# Designing a nanobody against Gar1

The target was Gar1 from Ignisphaera, a protein of the H/ACA RNA-protein complex that converts uridine to pseudouridine in RNA.

Target sequence: MVWQYCFCGVTSLTTKPLGSVIHVTKSNYVIVKLSESHELPHVGVEVVNANNEVIGKVIDIIGPTAQPFAVIKPLKHTVTSLLKPTSFLFYRIPRKSGKKGRRHEL

The site included strand residues L13 to P17, F88 and F90, loops around H38 and A50, and a stretch rich in lysine and arginine from R95 to R103. The binder was a 124-residue nanobody, numbered sequentially along its chain rather than by an antibody scheme.

Starting binder: QVQLQESGGGLVQAGGSLRLSCAASGRTIYDLTVGWFRQAPGKEREFVATVLNREDPIVYADFVKGRFTLSRDNAKNMVYLQMNSLKPEDTAVYYCGAEEDAYALDDPEDYDYWGQGTQVTVSS

The two are predicted to dock like this:
């Protein structure tokens, strides 16, 4: 009953763009330049690569409001050896129903 | 208004290859997120692969496992899906969809524009 479901009726995840890897720190955290002025990911979201393989989780959002960065804690140390600068990553959140709410703001 | 047209479907033996094309008009493909989805009889429309607007990153569904390659040609206003190592379970109608915002890449309900679909049939 633990991590498999959110236990609040959400049955599926959807994939959103996160951004490009710019650096892997000496402490083995992955720094990602977030795409444009997208909706910011929440801390704790799962991060995947282009092949839908899990990389790790967002643990922090840093940097100026005009250009935020995500800090990713990798699932394993070996995951970072496969990441290169400019690798593009994605994140997953529970699927939202209904019309696209983002267009409503325009 | 965006209009999309798929082509390149057909009958192929298992292990074979097909290249699907999605031609767009009304808008520059560079400004659109364009995705491929498929629907087999008795199933819901399933995500295959999407390329983001303006940034060219591509994401694939887990089942693709390196067999398909999506590409975009801005000069011809086309998106292509190269399908290799085809299996009978890849049999479906393939649709290209487009959206102006990069909101939910693998959710067909977030795509505003759709083509008519092209049939892919993989025989064993």
């Amino acid at each position: 009953m633990v991590w498999q479901y959110c236990f609040c009726g959400v049955t599926s995840l959807t994939t959103k763009p996160l951004g490009s890897v710019i650096h892997v720190t000496k402490s083995n955290y992955v720094i990602v330049k977030l795409s444009e002025s997208h909706e910011l990911p929440h801390v704790g979201v799962e991060v995947v690569n282009a092949n839908n393989e899990v990389i790790g989780k967002v643990i922090d959002i840093i940097g100026p409001t005009a250009q935020p960065f995500a800090v990713i804690k990798p699932l394993k140390h070996t995951v970072t050896s496969l990441l290169k600068p400019t690798s593009f990553l994605f994140y997953r959140i529970p699927r939202k129903s209904g019309k696209k709410g983002r267009r409503h703001e325009l | 208004q965006v209009q999309l047209q798929e082509s390149g479907g057909g009958l192929v033996q298992a292990g074979g290859s097909l290249r699907l094309s999605c031609a767009a008009s009304g808008r520059t493909i560079y400004d659109l997120t364009v995705g491929w989805f498929r629907q087999a009889p008795g199933k819901e429309r399933e995500f295959v692969a999407t390329v983001l607007n303006r940034e060219d990153p591509i994401v694939y569904a887990d089942f693709v496992k390196g067999r398909f390659t999506l590409s975009r040609d801005n000069a011809k206003n086309m998106v292509y899906l190269q399908m290799n190592s085809l299996k009978p379970e890849d049999t479906a109608v393939y649709y290209c969809g487009a959206e102006e915002d990069a909101y939910a890449l693998d959710d067909p309900e977030d795509y505003d524009y759709w083509g008519q679909g092209t049939q892919v049939t993989v025989s064993s």

All structures and binding outcomes here were computed, and none was tested experimentally. Each design made one change to the parent, the best binder up to that point.

## D106Y

Binder D106, in CDR3, had no assignable contacts because the starting parent could not be placed reliably on Gar1. Upon D106Y, the complex was predicted to form less readily. Its placement remained uncertain, leaving no contacts to explain the loss.

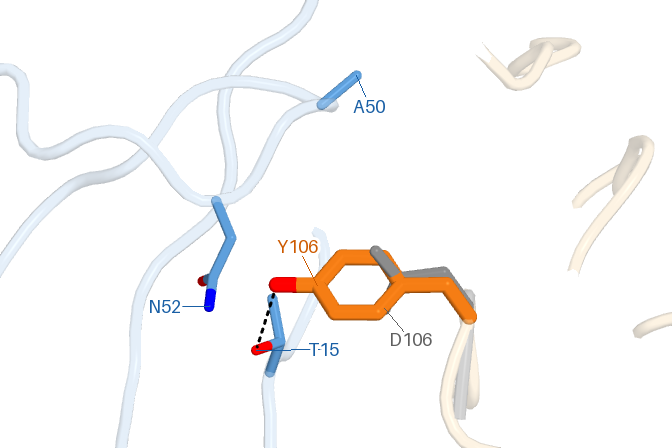
D106Y near target T15, A50 and N52, with the parent overlaid on the new pose (old side chain gray, new orange, target blue). Here and below, any dashes link polar atoms that lie close in one sampled model; a bond that most other predictions lack is treated as absent in the text.

## D106E

This change lengthened the same aspartate while keeping its charge. The model suggested that D106E loosened binding relative to the parent. Again, no dependable pose emerged.

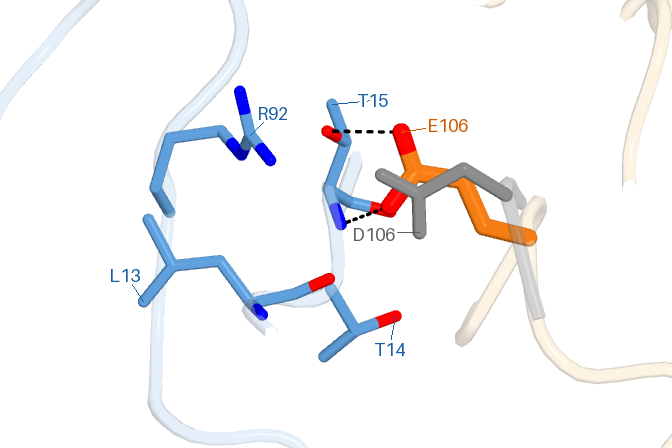
D106E near target L13, T14, T15 and R92.

## Y111I

Isoleucine replaced a CDR3 tyrosine whose partners were unknown. Predicted binding after Y111I was tentatively reduced. The complex stayed too ill-defined to show why.

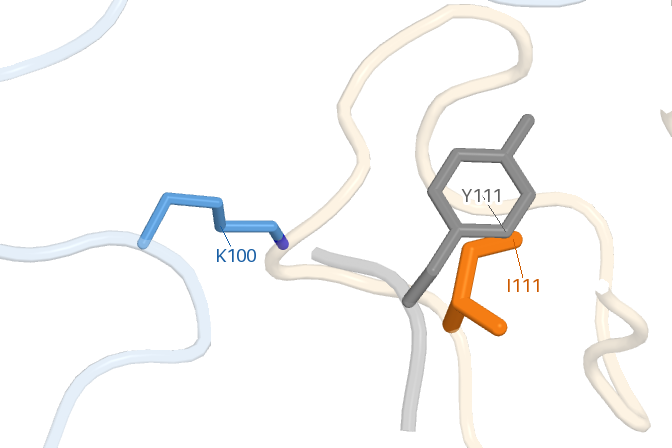
Y111I near target K100.

## L52Q

Binder L52, in CDR2, also without known contacts, became polar glutamine. The L52Q variant was predicted to engage Gar1 less strongly than the parent. It too lacked a credible docking position.

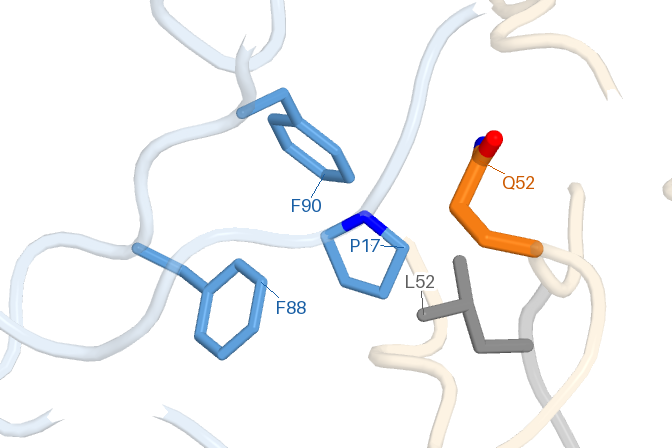
L52Q near target P17, F88 and F90.

## Y103P

Binder Y103, in CDR3, had no established partner, and proline would constrain its backbone. Adding Y103P was expected to weaken binding. The pose remained unresolved, as did the cause.

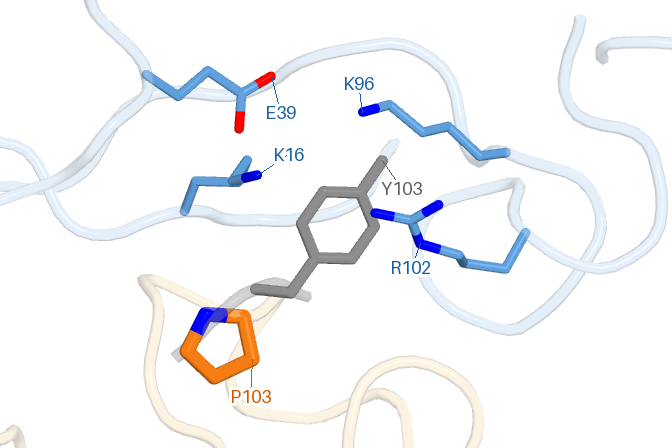
Y103P near target K16, E39, K96 and R102.

## D110K

This change reversed a CDR3 charge whose contacts were undetermined. With D110K in place, the modeled binder underperformed the parent. No trustworthy interface appeared, so the starting sequence remained the parent.

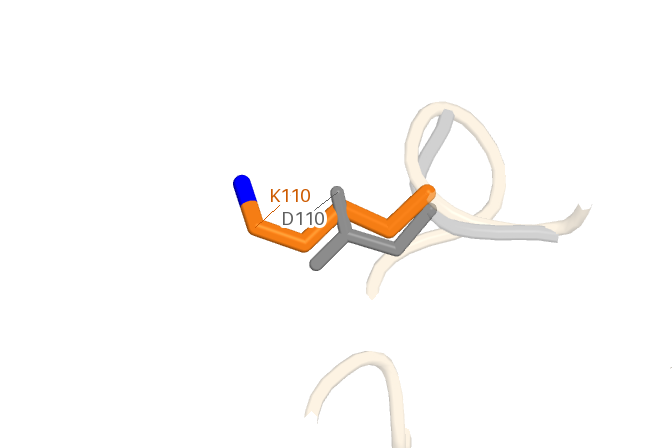
D110K, with the parent overlaid on the new pose and no target residue close enough to draw.

## Y103D

Here binder Y103, still without defined contacts, became aspartate. Upon Y103D, the complex was predicted to form more readily, and this design became the parent.

A defined pose emerged, with D103 forming a salt bridge to target K16. That pairing, which neither tyrosine nor proline could offer, probably outweighed repulsion from nearby target E39.

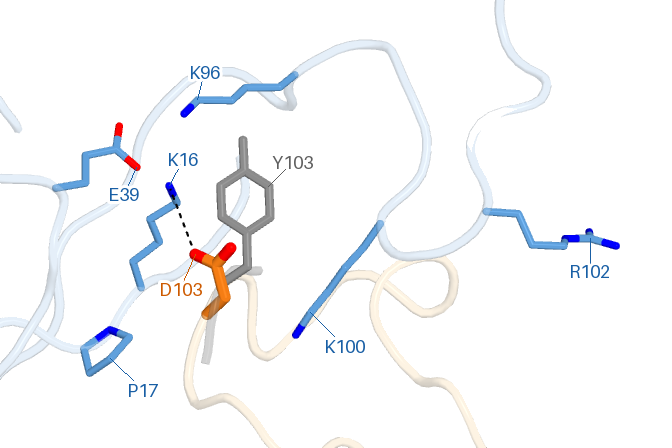
Y103D near target K16, P17, E39, K96, K100 and R102.

## V59E

Binder V59, in CDR2, rested against target A50 and F90. The model suggested that V59E greatly loosened binding. The defined pose was lost, plausibly because burying a charge against these nonpolar residues would be costly.

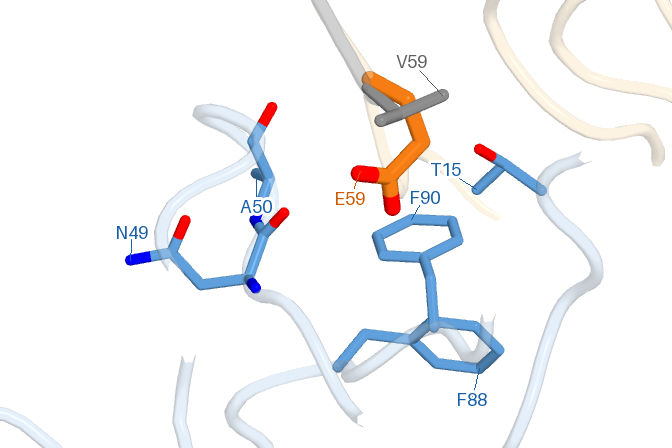
V59E overlaid on the parent's pose, near target T15, N49, A50, F88 and F90.

## D106N

Binder D106 now lay against target T14 and T15, hydrogen bonding to T15 and its backbone. Predicted binding after D106N was tentatively improved, and the change was carried forward.

N106 stayed against both threonines and hydrogen bonded to the backbone of target L13 and T15, although binder A104 lost contact with T14. An amide can donate hydrogen bonds to backbone carbonyls, which may explain its advantage over a carboxylate. The tyrosine and glutamate tried earlier, on a different parent, lacked this compact amide.

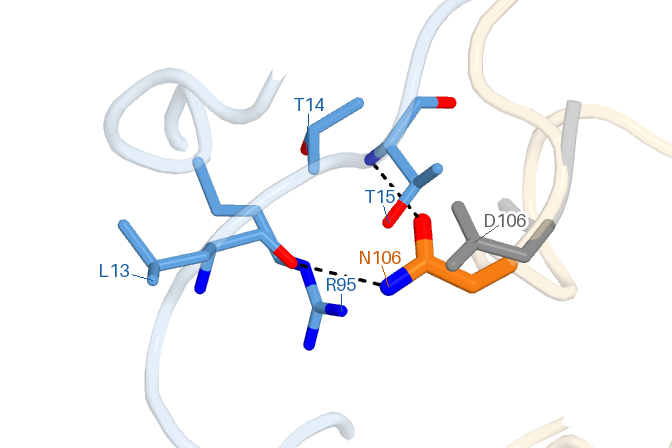
D106N near target L13, T14, T15 and R95.

## P108Y

Binder P108, in CDR3, made no persistent contact with Gar1. The P108Y variant was predicted to engage the target about as strongly as the parent, which was retained. The pose shifted, but tyrosine found no lasting partner either.

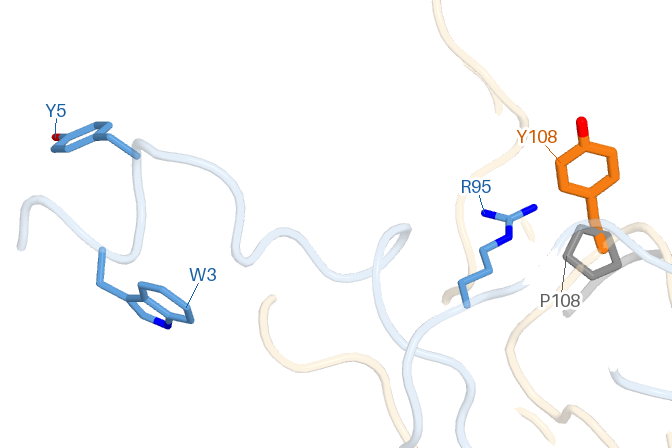
P108Y near target W3, Y5 and R95.

## L52R

Binder L52 now sat against target P17 and F88. Adding L52R was expected to make binding much weaker. The binder could no longer be placed reliably. This ring-lined surface probably favored a hydrophobic side chain, consistent with the earlier result for glutamine.

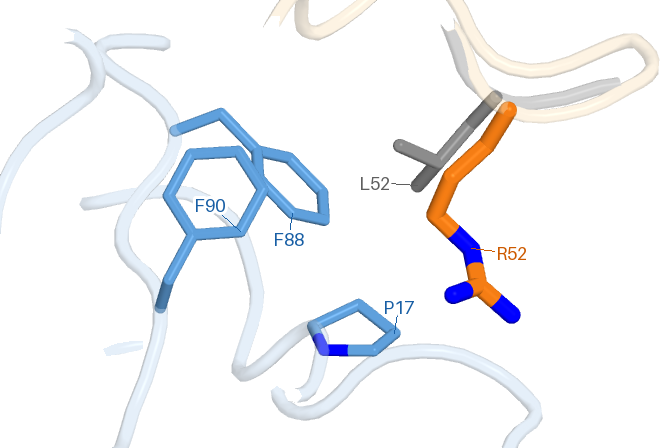
L52R overlaid on the parent's pose, near target P17, F88 and F90.

## P57G

Binder P57, in CDR2, leaned on target F88. With P57G in place, the modeled binder outperformed the parent and replaced it.

Glycine only grazed target F88 and F90, but binder E55 now settled against F88. Removing the rigid proline may have let the loop fit this surface better.

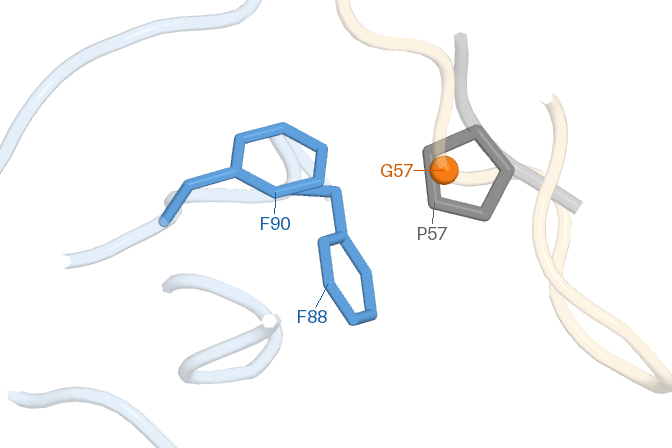
P57G near target F88 and F90.

## E109K

Binder E109, in CDR3, hydrogen bonded to the backbone of target G98. Upon E109K, the complex was predicted to form less readily.

Lysine held no lasting contact, and a new salt bridge between binder E99 and target K100 did not compensate. The likely costs were the lost hydrogen bond and added positive charge beside a basic stretch.

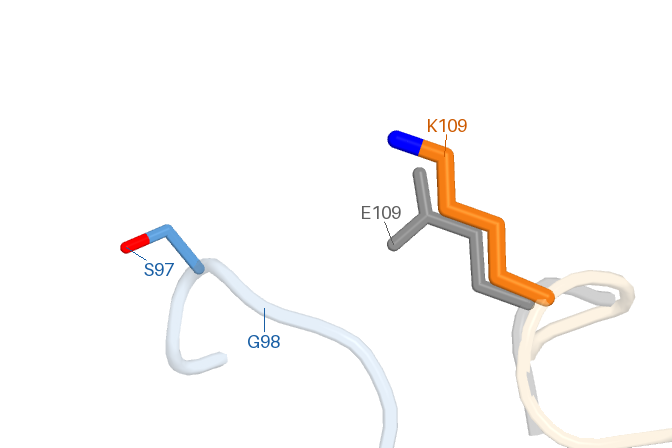
E109K near target S97 and G98.

## E99S

Binder E99, in CDR3, had no stable target partner in the parent. The model suggested that E99S loosened binding sharply.

Serine merely brushed target K99, so direct contacts did not explain the drop. The glutamate may have supported the loop's shape or attracted the basic stretch from a distance.

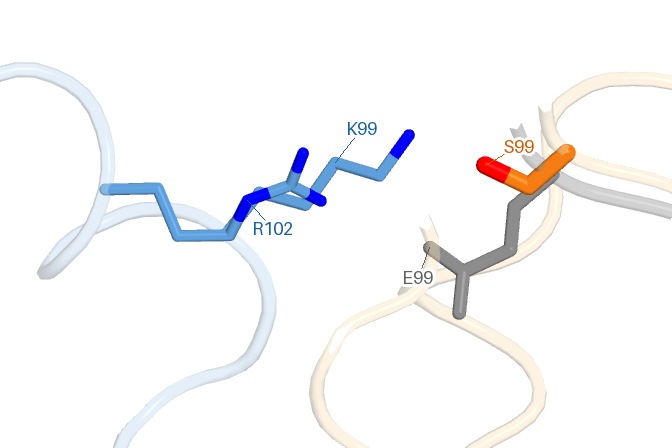
E99S near target K99 and R102.

## V59W

Tryptophan replaced the binder valine lying against target A50 and F90. Predicted binding after V59W was tentatively reduced.

W59 kept those partners, reached target T15 and N52, and hydrogen bonded to N52, while binder L52 gained contact with F90. However, binder N106 lost its packing against T14 and T15. The extra CDR2 contacts apparently came at the expense of CDR3.

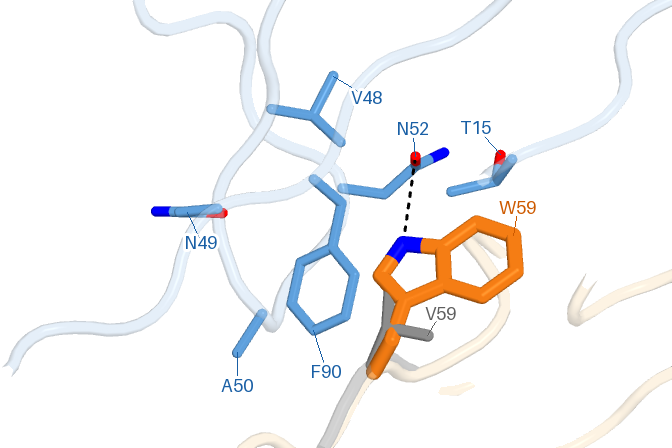
V59W near target T15, V48, N49, A50, N52 and F90.

## D112E

Binder D112, in CDR3, formed salt bridges with target K99 and R103. The D112E variant was predicted to engage Gar1 about as strongly as the parent, which was kept.

Glutamate held no persistent contact, and binder D103 came close to the like-charged target E39. The lost bridges seemed to have contributed little.

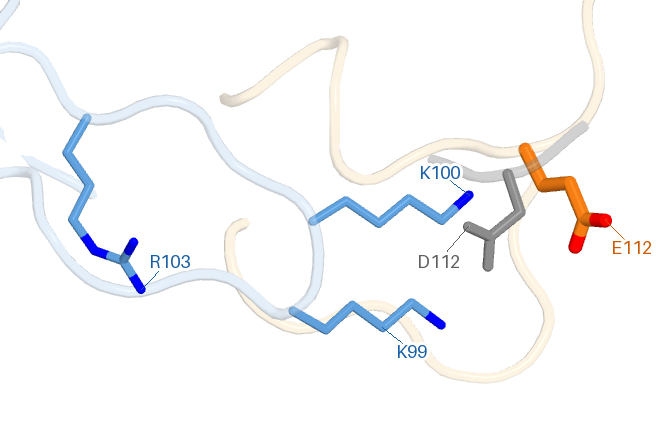
D112E near target K99, K100 and R103.

## D112N

This change removed the charge that paired with target K99 and R103. Adding D112N was expected to make little difference, and the parent stood.

Asparagine also had no lasting partner. Together, the two variants suggested that these bridges were dispensable, perhaps because they were exposed to water.

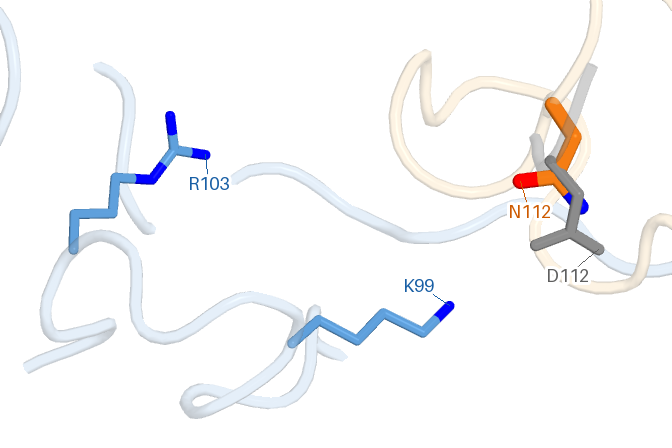
D112N near target K99 and R103.

## A102G

Binder A102, in CDR3, made only glancing contact with target P17, S37 and H38. With A102G in place, the modeled binder fell far short of the parent.

The pose became unreliable, a large effect for such light contacts. Glycine may have loosened the backbone that positioned neighboring D103.

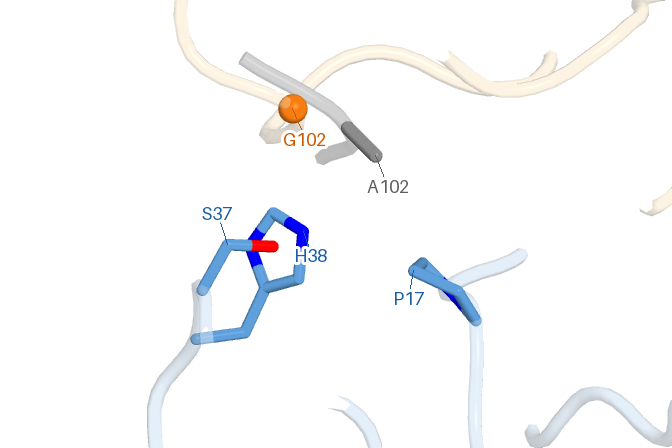
A102G overlaid on the parent's pose, near target P17, S37 and H38.

## V59F

Phenylalanine replaced binder V59 at its contact with target A50 and F90. Upon V59F, the complex was predicted to form far less readily, and no dependable pose remained.

The position seemed to need a compact nonpolar residue. Size alone was not the explanation, since the larger tryptophan did less harm, possibly helped by its hydrogen bond to target N52.

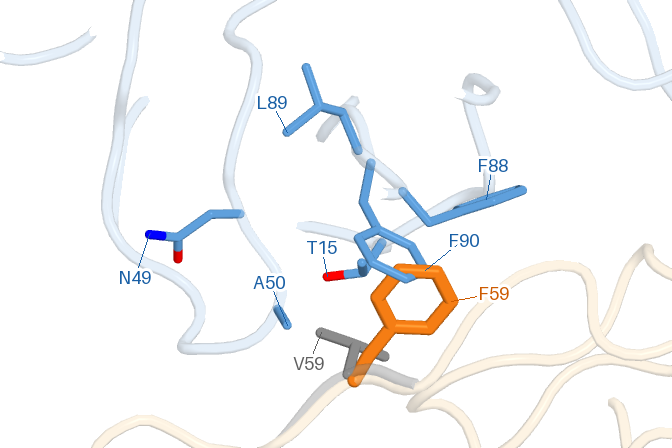
V59F overlaid on the parent's pose, near target T15, N49, A50, F88, L89 and F90.

## What Gar1 wanted from a binder

The best design combined Y103D, D106N and P57G. It was predicted to bind far better than the start, with moderate confidence in its interface.

Final binder: QVQLQESGGGLVQAGGSLRLSCAASGRTIYDLTVGWFRQAPGKEREFVATVLNREDGIVYADFVKGRFTLSRDNAKNMVYLQMNSLKPEDTAVYYCGAEEDADALNDPEDYDYWGQGTQVTVSS

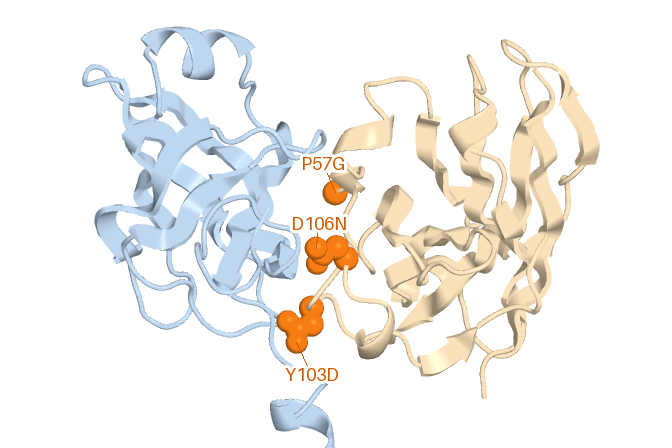
The final complex, with the target pale blue, the binder pale orange and side chains that differ from the start as orange spheres.

Along the target's L13 to P17 strand, the predictions favored aspartate at binder 103 to pair with K16, and a small amide at 106 to hydrogen bond with the backbone. Binder L105, never varied, bonded backbone to backbone with T15 and lay against P17 and F90.

On the nonpolar surface of target P17, A50, F88 and F90, they favored leucine at binder 52, valine at 59 and flexible glycine at 57, with E55 resting on F88. Framework Y60 added a backbone hydrogen bond to target A50.

Toward the basic stretch, they favored keeping CDR3 acidic. Binder D107 paired with target R95, D110 paired with R102, and E109 bonded to the G98 backbone, although the charge at 112 appeared optional.

The predictions argued against polar or charged residues at binder 52, charge or aromatic bulk at 59, and lysine at 109 or 110. They also favored leaving binder E99 and A102 intact, since both mattered far more than their direct contacts suggested.